A minibinder for an arginine-rich face of ribonuclease P protein

An arginine-rich surface poses a double problem. Its positively charged groups invite carboxylates and hydrogen-bond acceptors, while the hydrocarbon stems beneath them offer room for nonpolar packing. A binder must accommodate both on a site that also includes small and aromatic residues. The target here is the protein component of ribonuclease P from Rhodobacterales, and the binder is a helical minibinder of 71 residues. All structures and binding effects described are computed rather than measured.

Target sequence: MHEETASSSQAMAPSVEPKTAHAAPLVKLRERSDYLAAAKAKRVSTTGLVLQARKRVETSVPQTRYGITCSKKVGNAVARNRAKRRLRALANRVLPHLGCNGWDYVLIGRAQTTINQPFDMLLENLRFAIKKLHQSEAR

Starting binder: QRILSASELRERMARIREAAARGEDATAAAMRLQLDLLAYEDGGPPPGAERLSDSELDSMFDAIDKIFGLN

The predicted pose of the binder on its target:
């Protein structure tokens, strides 16, 4: 079941069976404080979403982490939930490939566009945001 | 024909949950179902067809996330 990334040096510990993965799998943010920390860090705005991203200094879990939220301007609870579902799917498809281990990414839904843009355009928005954010970081 | 009915989406979700419970790799099927769910929300159900509730949609997306290893 755990086939998301290559099993590295920590693969089959001398025990019977290899660990599920050595590469860090994508992990959902669960704590409000993590969302607040990302909100104070770097951000990139696109037509379909806003991306916030933060490099963690140290963690026992080096995985890429992500969170989903929406501006209240997106609409009522149904509209916000629909927007969040689209953003979750974006994260699942892009962050395993372009997200960096040791980073937190928060995707924020925007009024009208998160729901109304074709999903392919949202994919390009997220890819652009990640690359732009990391290009300014790497110089 | 990518707009599946609520009944078809439920059936596919059930098969994916069963496969995951058996320890089978359901990642590819879950990725496809996720796109089917998104298309369902974008295109809407066929006229007269039963609709998936918002909570049911959230439950399906949560199950898909779990299959992706998102805990």
């Amino acid at each position: 079941m755990h086939e998301e990334t290559a099993s590295s040096s920590q693969a089959m510990a001398p025990s019977v069976e290899p660990k599920t993965a050595h590469a860090a799998p994508l992990v959902k943010l669960r704590e409000r404080s993590d969302y607040l920390a990302a909100a104070k860090a770097k951000r990139v705005s696109t037509t379909g979403l806003v991306l916030q991203a933060r490099k963690r200094v140290e963690t026992s879990v080096p995985q890429t982490r992500y969170g989903i939220t929406c501006s209240k301007k997106v609409g009522n609870a149904v509209a916000r939930n629909r927007a969040k579902r689209r953003l979750r799917a974006l994260a699942n498809r892009v962050l395993p490939h372009l997200g960096c281990n040791g980073w937190d990414y928060v995707l924020i839904g925007r009024a009208q566009t998160t729901i109304n843009q074709p999903f392919d355009m949202l994919l390009e928005n997220l890819r652009f945001a990640i690359k732009k954010l990391h290009q300014s970081e790497a110089r | 024909q990518r707009i599946l009915s609520a009944s078809e989406l439920r059936e596919r979700m059930a098969r994916i949950r069963e496969a995951a419970a058996r320890g089978e790799d359901a990642t590819a099927a879950a990725m496809r179902l996720q796109l089917d769910l998104l298309a369902y929300e974008d295109g809407g159900p066929p006229p007269g067809a039963e609709r998936l509730s918002d909570s049911e949609l959230d439950s399906m997306f949560d199950a898909i996330d779990k299959i992706f290893g998102l805990n």

At the start, the binder's second helix lies against the target's Arg82, Arg85, Arg86, Ala89, Arg93 and Phe119. Its third helix meets the target's Arg85, Arg88 and Asn92, and its tail reaches the target's Leu26 and Tyr66. Every substitution is made in the binder, and each candidate is built from and compared with the best design so far.

Were the binder to take on Leu38 to Phe, Phe68 to Leu and Leu70 to Met, the predicted result would be an improvement in binding. Phe38 keeps leucine's contacts with the target's Arg86 and Phe119 and adds Ala89, plausibly because a ring covers more of this patch. Leu68 gives up the target's Asn92, while Met70 leaves the target's Leu26 and Tyr66 for Arg88, Ala89 and Asn92. The binder shifts, bringing its Glu41 to the target's Arg86 and its Asp42 to the target's Pro118 and Phe119. The credit cannot be divided, and all three substitutions are carried forward.

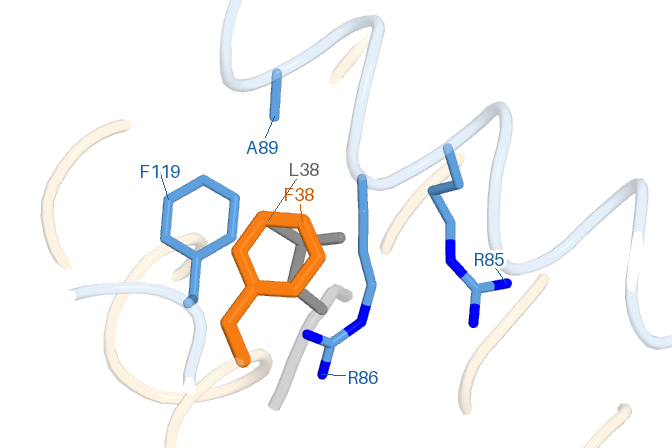
Leu38 to Phe beside the target's Arg85, Arg86, Ala89 and Phe119, with the old side chain gray, the new one orange and target residues blue. These views use one predicted model apiece and draw its polar contacts as dashes; a bond that most other predictions lack is treated as absent in the text.

The candidate with Gln34 to Ile, Phe38 to Trp and Asp58 to Gln is modelled as a far weaker binder, with no reliable placement on the target. Isoleucine cannot reproduce the side-chain hydrogen bonding of Gln34, which engages the target's Arg93, and tryptophan may be too bulky. The salt bridge from position 58 to the target's Arg85 is also forfeited.

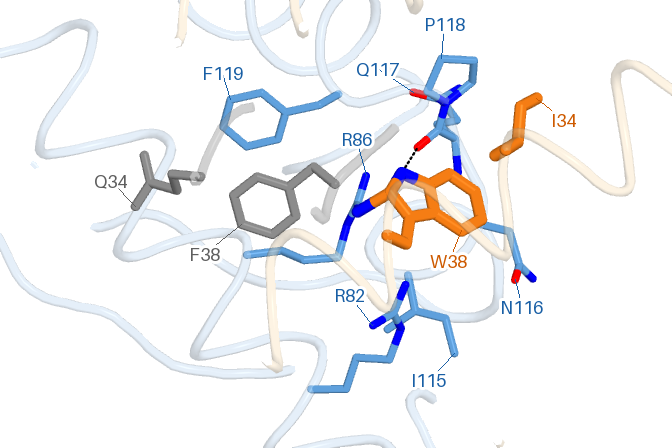
Phe38 to Trp and Gln34 to Ile, with the target's Arg82, Arg86 and Ile115 through Phe119.

With Phe61 to Glu and Asn71 to Asp, the binder is expected to bind far less tightly. Glu61 still lies against the target's Arg85 and adds a salt bridge, while the backbone hydrogen bond at position 71 moves from the target's Arg88 to Lys28 as the binder repositions. Added negative charge is evidently no guarantee of a better fit.

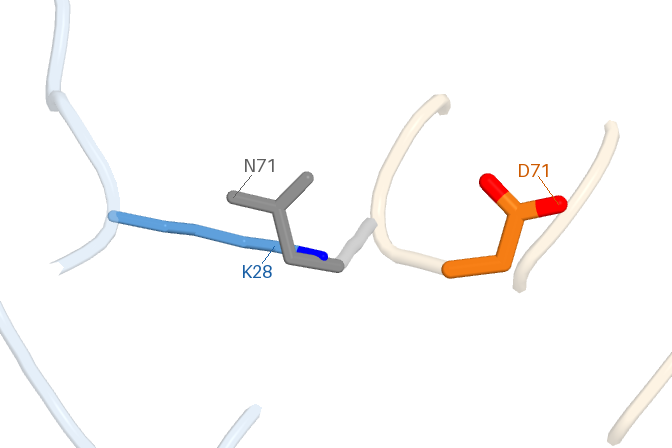
Asn71 to Asp near the target's Lys28, with the old binder laid onto the new pose.

Substituting Phe38 to Met and Asn71 to Gln greatly diminishes predicted binding. Met38 touches the same target residues as the ring did, and Gln71 bonds backbone to backbone with the target's Leu26, leaving Arg88. The binder moves, losing the links from its Glu41 to the target's Arg86 and from its Asp42 to the target's Pro118 and Phe119. A flexible chain may seat the helix differently from a ring.

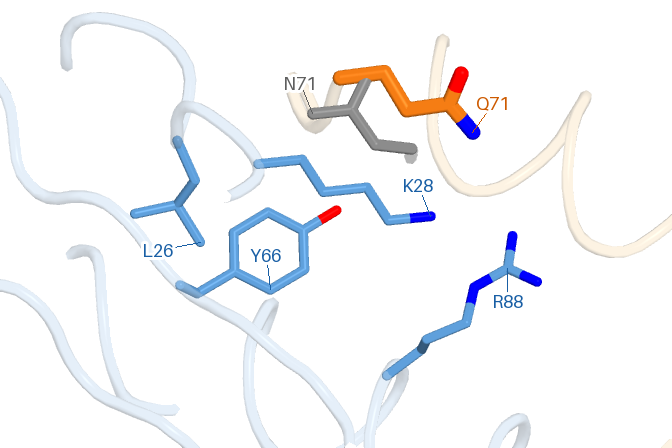
Asn71 to Gln among the target's Leu26, Lys28, Tyr66 and Arg88.

Computed affinity after Gln34 to Asn, Asp42 to Glu and Asp58 to Gly is sharply reduced, and no dependable complex emerges. The first two alter the reach of side chains that engage the target's Arg93 and Arg86, respectively. Glycine removes a partner for the target's Arg85 and may loosen the binder's third helix.

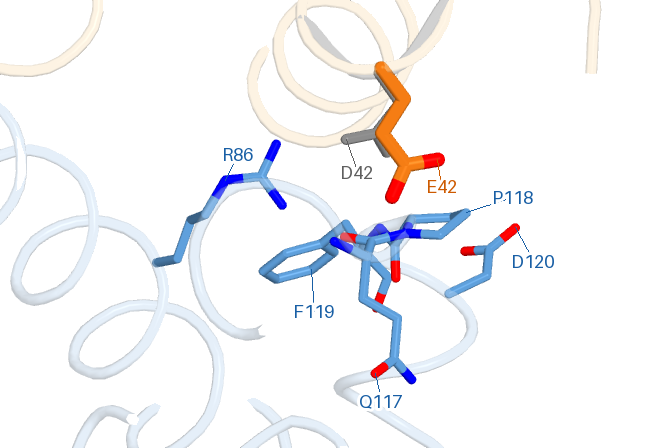
Asp42 to Glu, laid onto the earlier design's pose, with the target's Arg86 and Gln117 through Asp120.

For Met31 to Phe, Phe61 to Gln and Met70 to Phe, the model gives severely impaired binding. Phe31 retains methionine's contacts with the target's Arg93, Gln61 stays against the target's Arg85, and Phe70 keeps the target's Arg88 and Asn92 but loses Ala89. Such modest differences do not explain so large a decline.

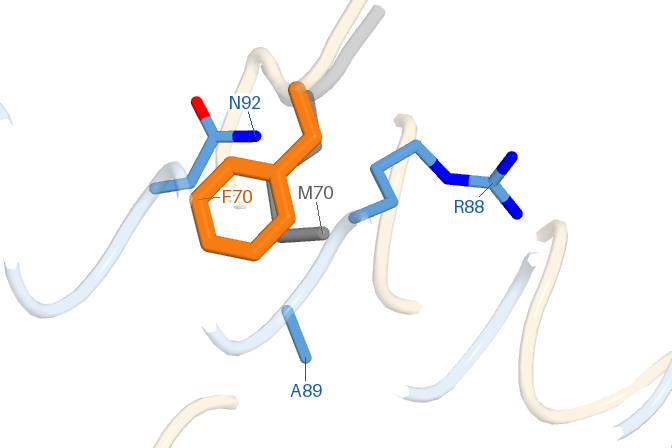
Met70 to Phe beside the target's Arg88, Ala89 and Asn92.

Were the binder to adopt Leu35 to Ala, Phe61 to Pro and Leu68 to Asp, a large loss of binding would be expected. Its position on the target becomes uncertain. Alanine shortens a side chain that rested on the target's Arg93 and Phe119, whereas Leu68 had no steady partner to lose. Proline is a likely culprit, since it both removes the ring from the target's Arg85 and tends to break helices.

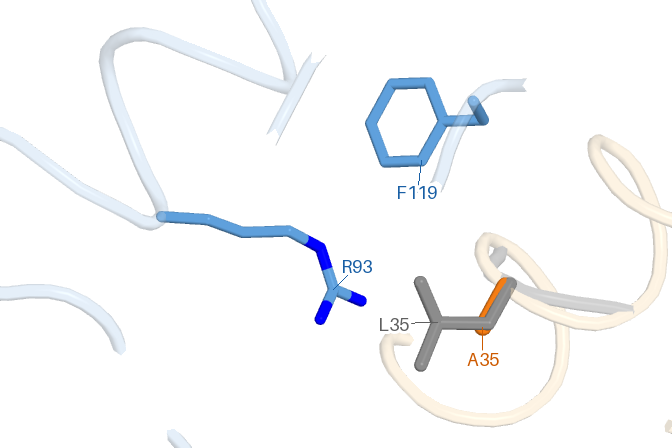
Leu35 to Ala, laid onto the earlier design's pose, near the target's Arg93 and Phe119.

The variant carrying Asp58 to Leu, Phe61 to Ser and Asn71 to His is predicted to be a much weaker binder, and it lacks a trustworthy pose. The target's Arg85 stands to lose both a polar partner and an aromatic cover. Any effect on the tail's backbone bond to the target's Arg88 is unknown.

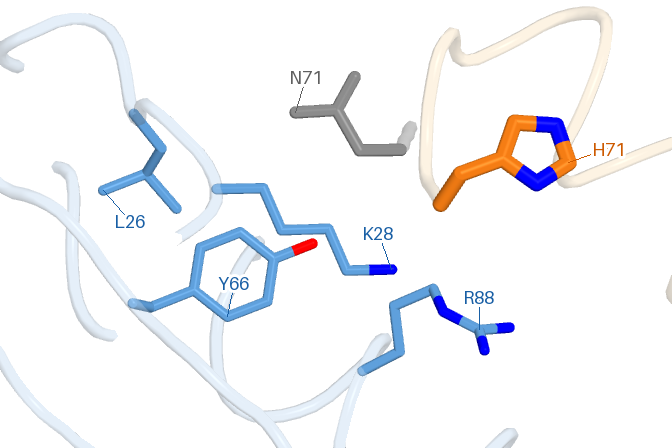
Asn71 to His with the target's Leu26, Lys28, Tyr66 and Arg88.

With Leu35 to Ser and Asp58 to Gln, the binder is expected to bind more tightly. Ser35 exchanges packing against the target's Arg93 and Phe119 for a hydrogen bond to Arg93. Gln58 replaces the salt bridge to the target's Arg85 with a hydrogen bond. As the binder resettles, its Glu41, Asp54 and Met70 gain packing on the target's Arg82, Val78 and Tyr66, respectively. Neutral acceptors appear to serve these arginines well, although neither substitution is tested alone. Gln58 also appeared in a much weaker candidate, so its companions there were probably responsible. Both substitutions join the best design so far.

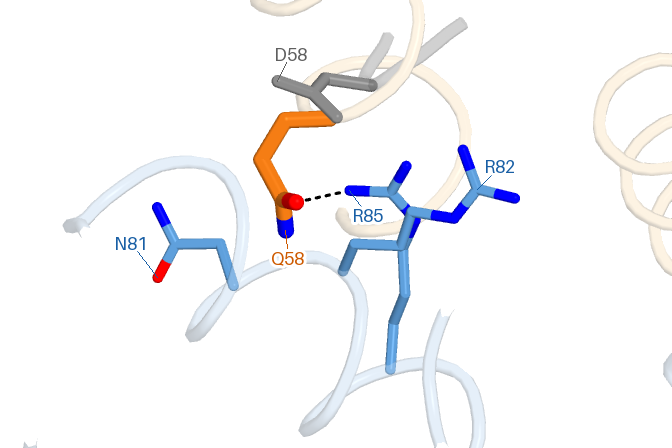
Asp58 to Gln beside the target's Asn81, Arg82 and Arg85.

Introducing Phe38 to Ala and Glu41 to His strongly diminishes modelled binding and leaves no credible arrangement of the complex. Alanine cannot fill the ring's space, and a mostly neutral histidine cannot replace glutamate's salt bridges to the target's Arg85 and Arg86.

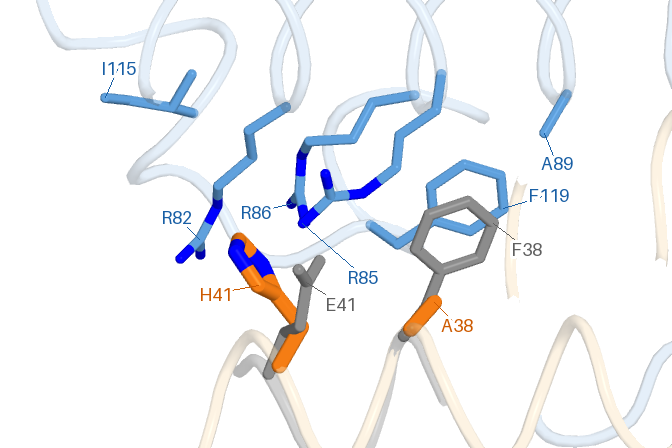
Glu41 to His and Phe38 to Ala, laid onto the earlier design's pose, with the target's Arg82, Arg85, Arg86, Ala89 and Phe119.

Predicted affinity after Gln34 to Glu, Glu41 to Ser and Phe61 to Tyr is greatly reduced, with the binding geometry unresolved. Glu34 could in principle pair with the target's Arg93, and Tyr61 keeps a ring for the target's Arg85. Suspicion therefore falls on Ser41, which lacks glutamate's charge and reach, though this remains an inference.

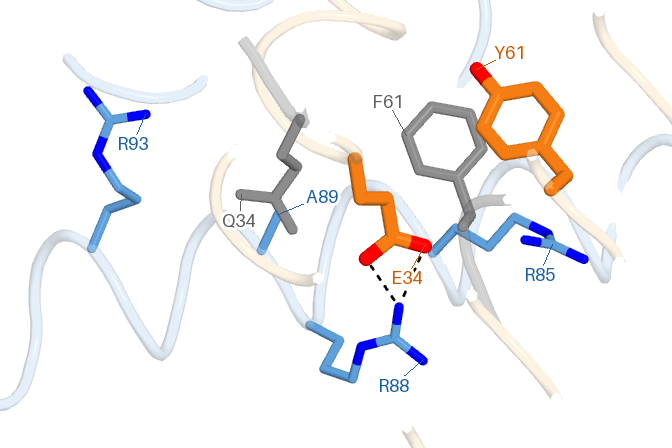
Gln34 to Glu and Phe61 to Tyr with the target's Arg85, Arg88, Ala89 and Arg93.

The calculation for Phe38 to Tyr, Asp54 to Glu and Asn71 to Met indicates badly impaired binding. Tyr38 keeps the ring's partners, and position 71 only grazes the target's Arg88 before and after. Glu54 lets go of the target's Val78, while the binder's Gln58 loses the target's Arg85 and its Met70 trades the target's Tyr66 for Ala89. The cost may lie in these losses or in accommodating tyrosine's hydroxyl.

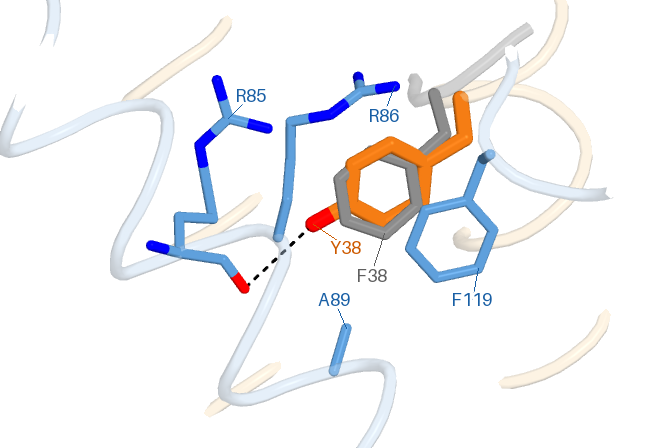
Phe38 to Tyr among the target's Arg85, Arg86, Ala89 and Phe119.

Were the binder to receive Phe38 to Leu and Asp54 to Trp, the predicted result would be a steep loss of binding. Leu38 no longer reaches the target's Ala89, and Trp54 rests on the target's Asn81 instead of Val78. The binder's Glu41 and Asp42 lose the same links as with Met38, suggesting that the ring helps position its neighbors.

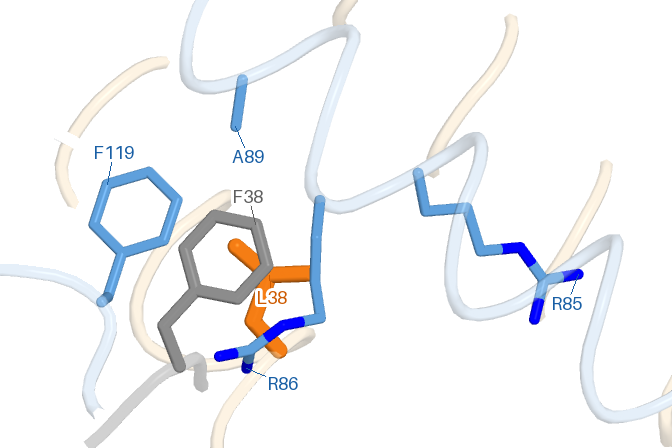
Phe38 to Leu among the target's Arg85, Arg86, Ala89 and Phe119.

The candidate bearing Phe38 to Val and Phe61 to Asp is computed to be the weaker binder. Val38 exchanges the target's Ala89 for Arg85, and Asp61 adds a salt bridge to that arginine while still lying against it. The binder slides, and its Met31 and Gln34 leave the target's Arg93 for Asn92. The new ion pair apparently cannot offset the missing rings and the altered seating.

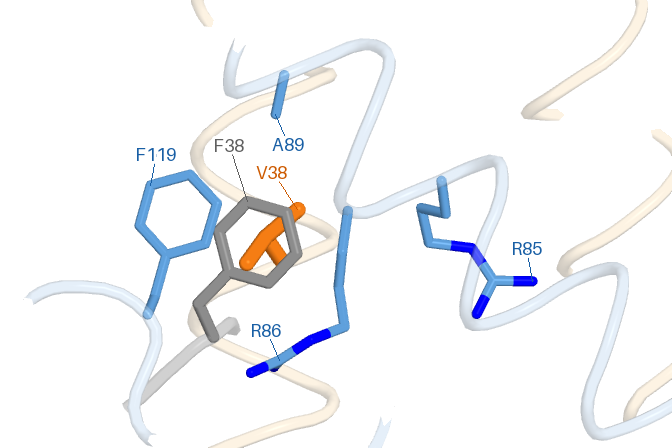
Phe38 to Val beside the target's Arg85, Arg86, Ala89 and Phe119.

With Glu41 to Gln, Phe61 to Trp and Asn71 to Glu, the binder is expected to bind much less tightly, and it cannot be placed with confidence. Glutamine keeps glutamate's length but lacks the charge that paired with the target's Arg85 and Arg86. Tryptophan may also crowd the target's Arg85, while Asn71 had little contact to lose.

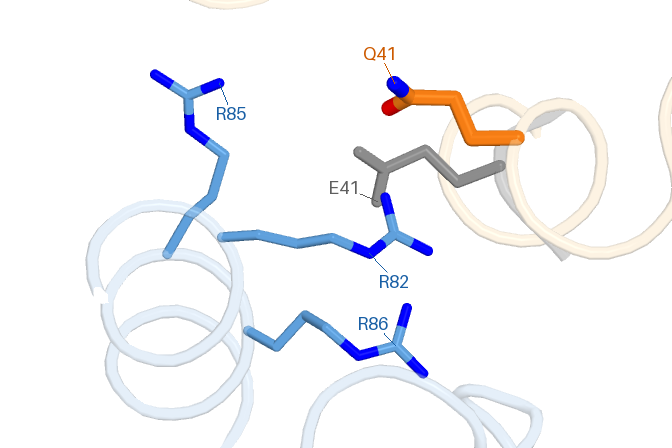
Glu41 to Gln with the target's Arg82, Arg85 and Arg86.

Substituting Asp42 to Ile and Leu68 to Ile roughly preserves predicted binding. Ile42 gives up aspartate's contacts with the target's Arg86, Pro118 and Phe119 and leans on Asn116, while Ile68 loses a marginal touch on the target's Asn92. The binder shifts, and new contacts, including a hydrogen bond from the backbone of its Phe38 to the target's Arg86, may compensate. Neither substitution is kept.

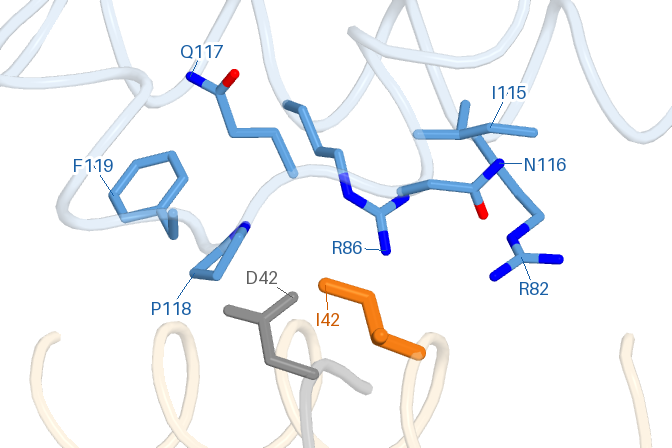
Asp42 to Ile with the target's Arg82, Arg86 and Ile115 through Phe119.

The best design overall carries Leu35 to Ser, Leu38 to Phe, Asp58 to Gln, Phe68 to Leu and Leu70 to Met. It is predicted to bind far better than the starting design, through a confidently modelled interface.

Final binder: QRILSASELRERMARIREAAARGEDATAAAMRLQSDLFAYEDGGPPPGAERLSDSELQSMFDAIDKILGMN

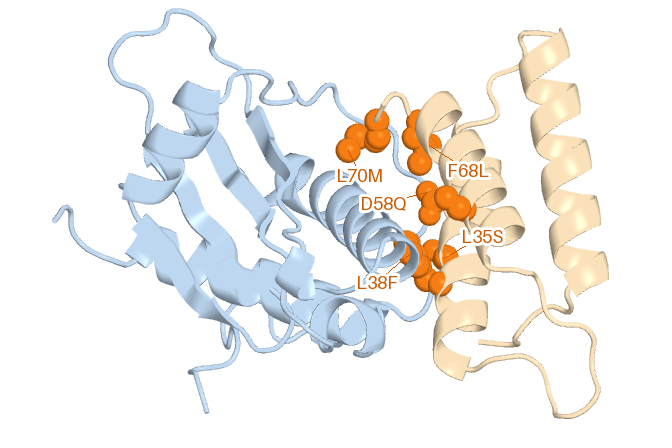
The final complex, with the target pale blue, the binder pale orange and side chains that differ from the start as orange spheres.

The predictions favor a binder that combines packing with selectively placed charge. Binder position 38 is best served by phenylalanine against the target's Arg86, Ala89 and Phe119, and position 41 by glutamate bridging the target's Arg85 and Arg86. The binder's Phe61 and Gln58 give the target's Arg85 a nonpolar cover and a hydrogen bond, while its Met31, Gln34 and Ser35 hold the target's Arg93. Toward the tail, the binder's Met70 lies on the target's Tyr66, Arg88 and Asn92, and its Asp65, never varied, pairs with Arg88. Binder positions 42 and 68 appear more tolerant. The predictions disfavor removing the charge at 41, replacing either phenylalanine, and adding acids merely because arginines are near. Since substitutions always come in groups, these preferences rest on recurring patterns rather than isolated effects.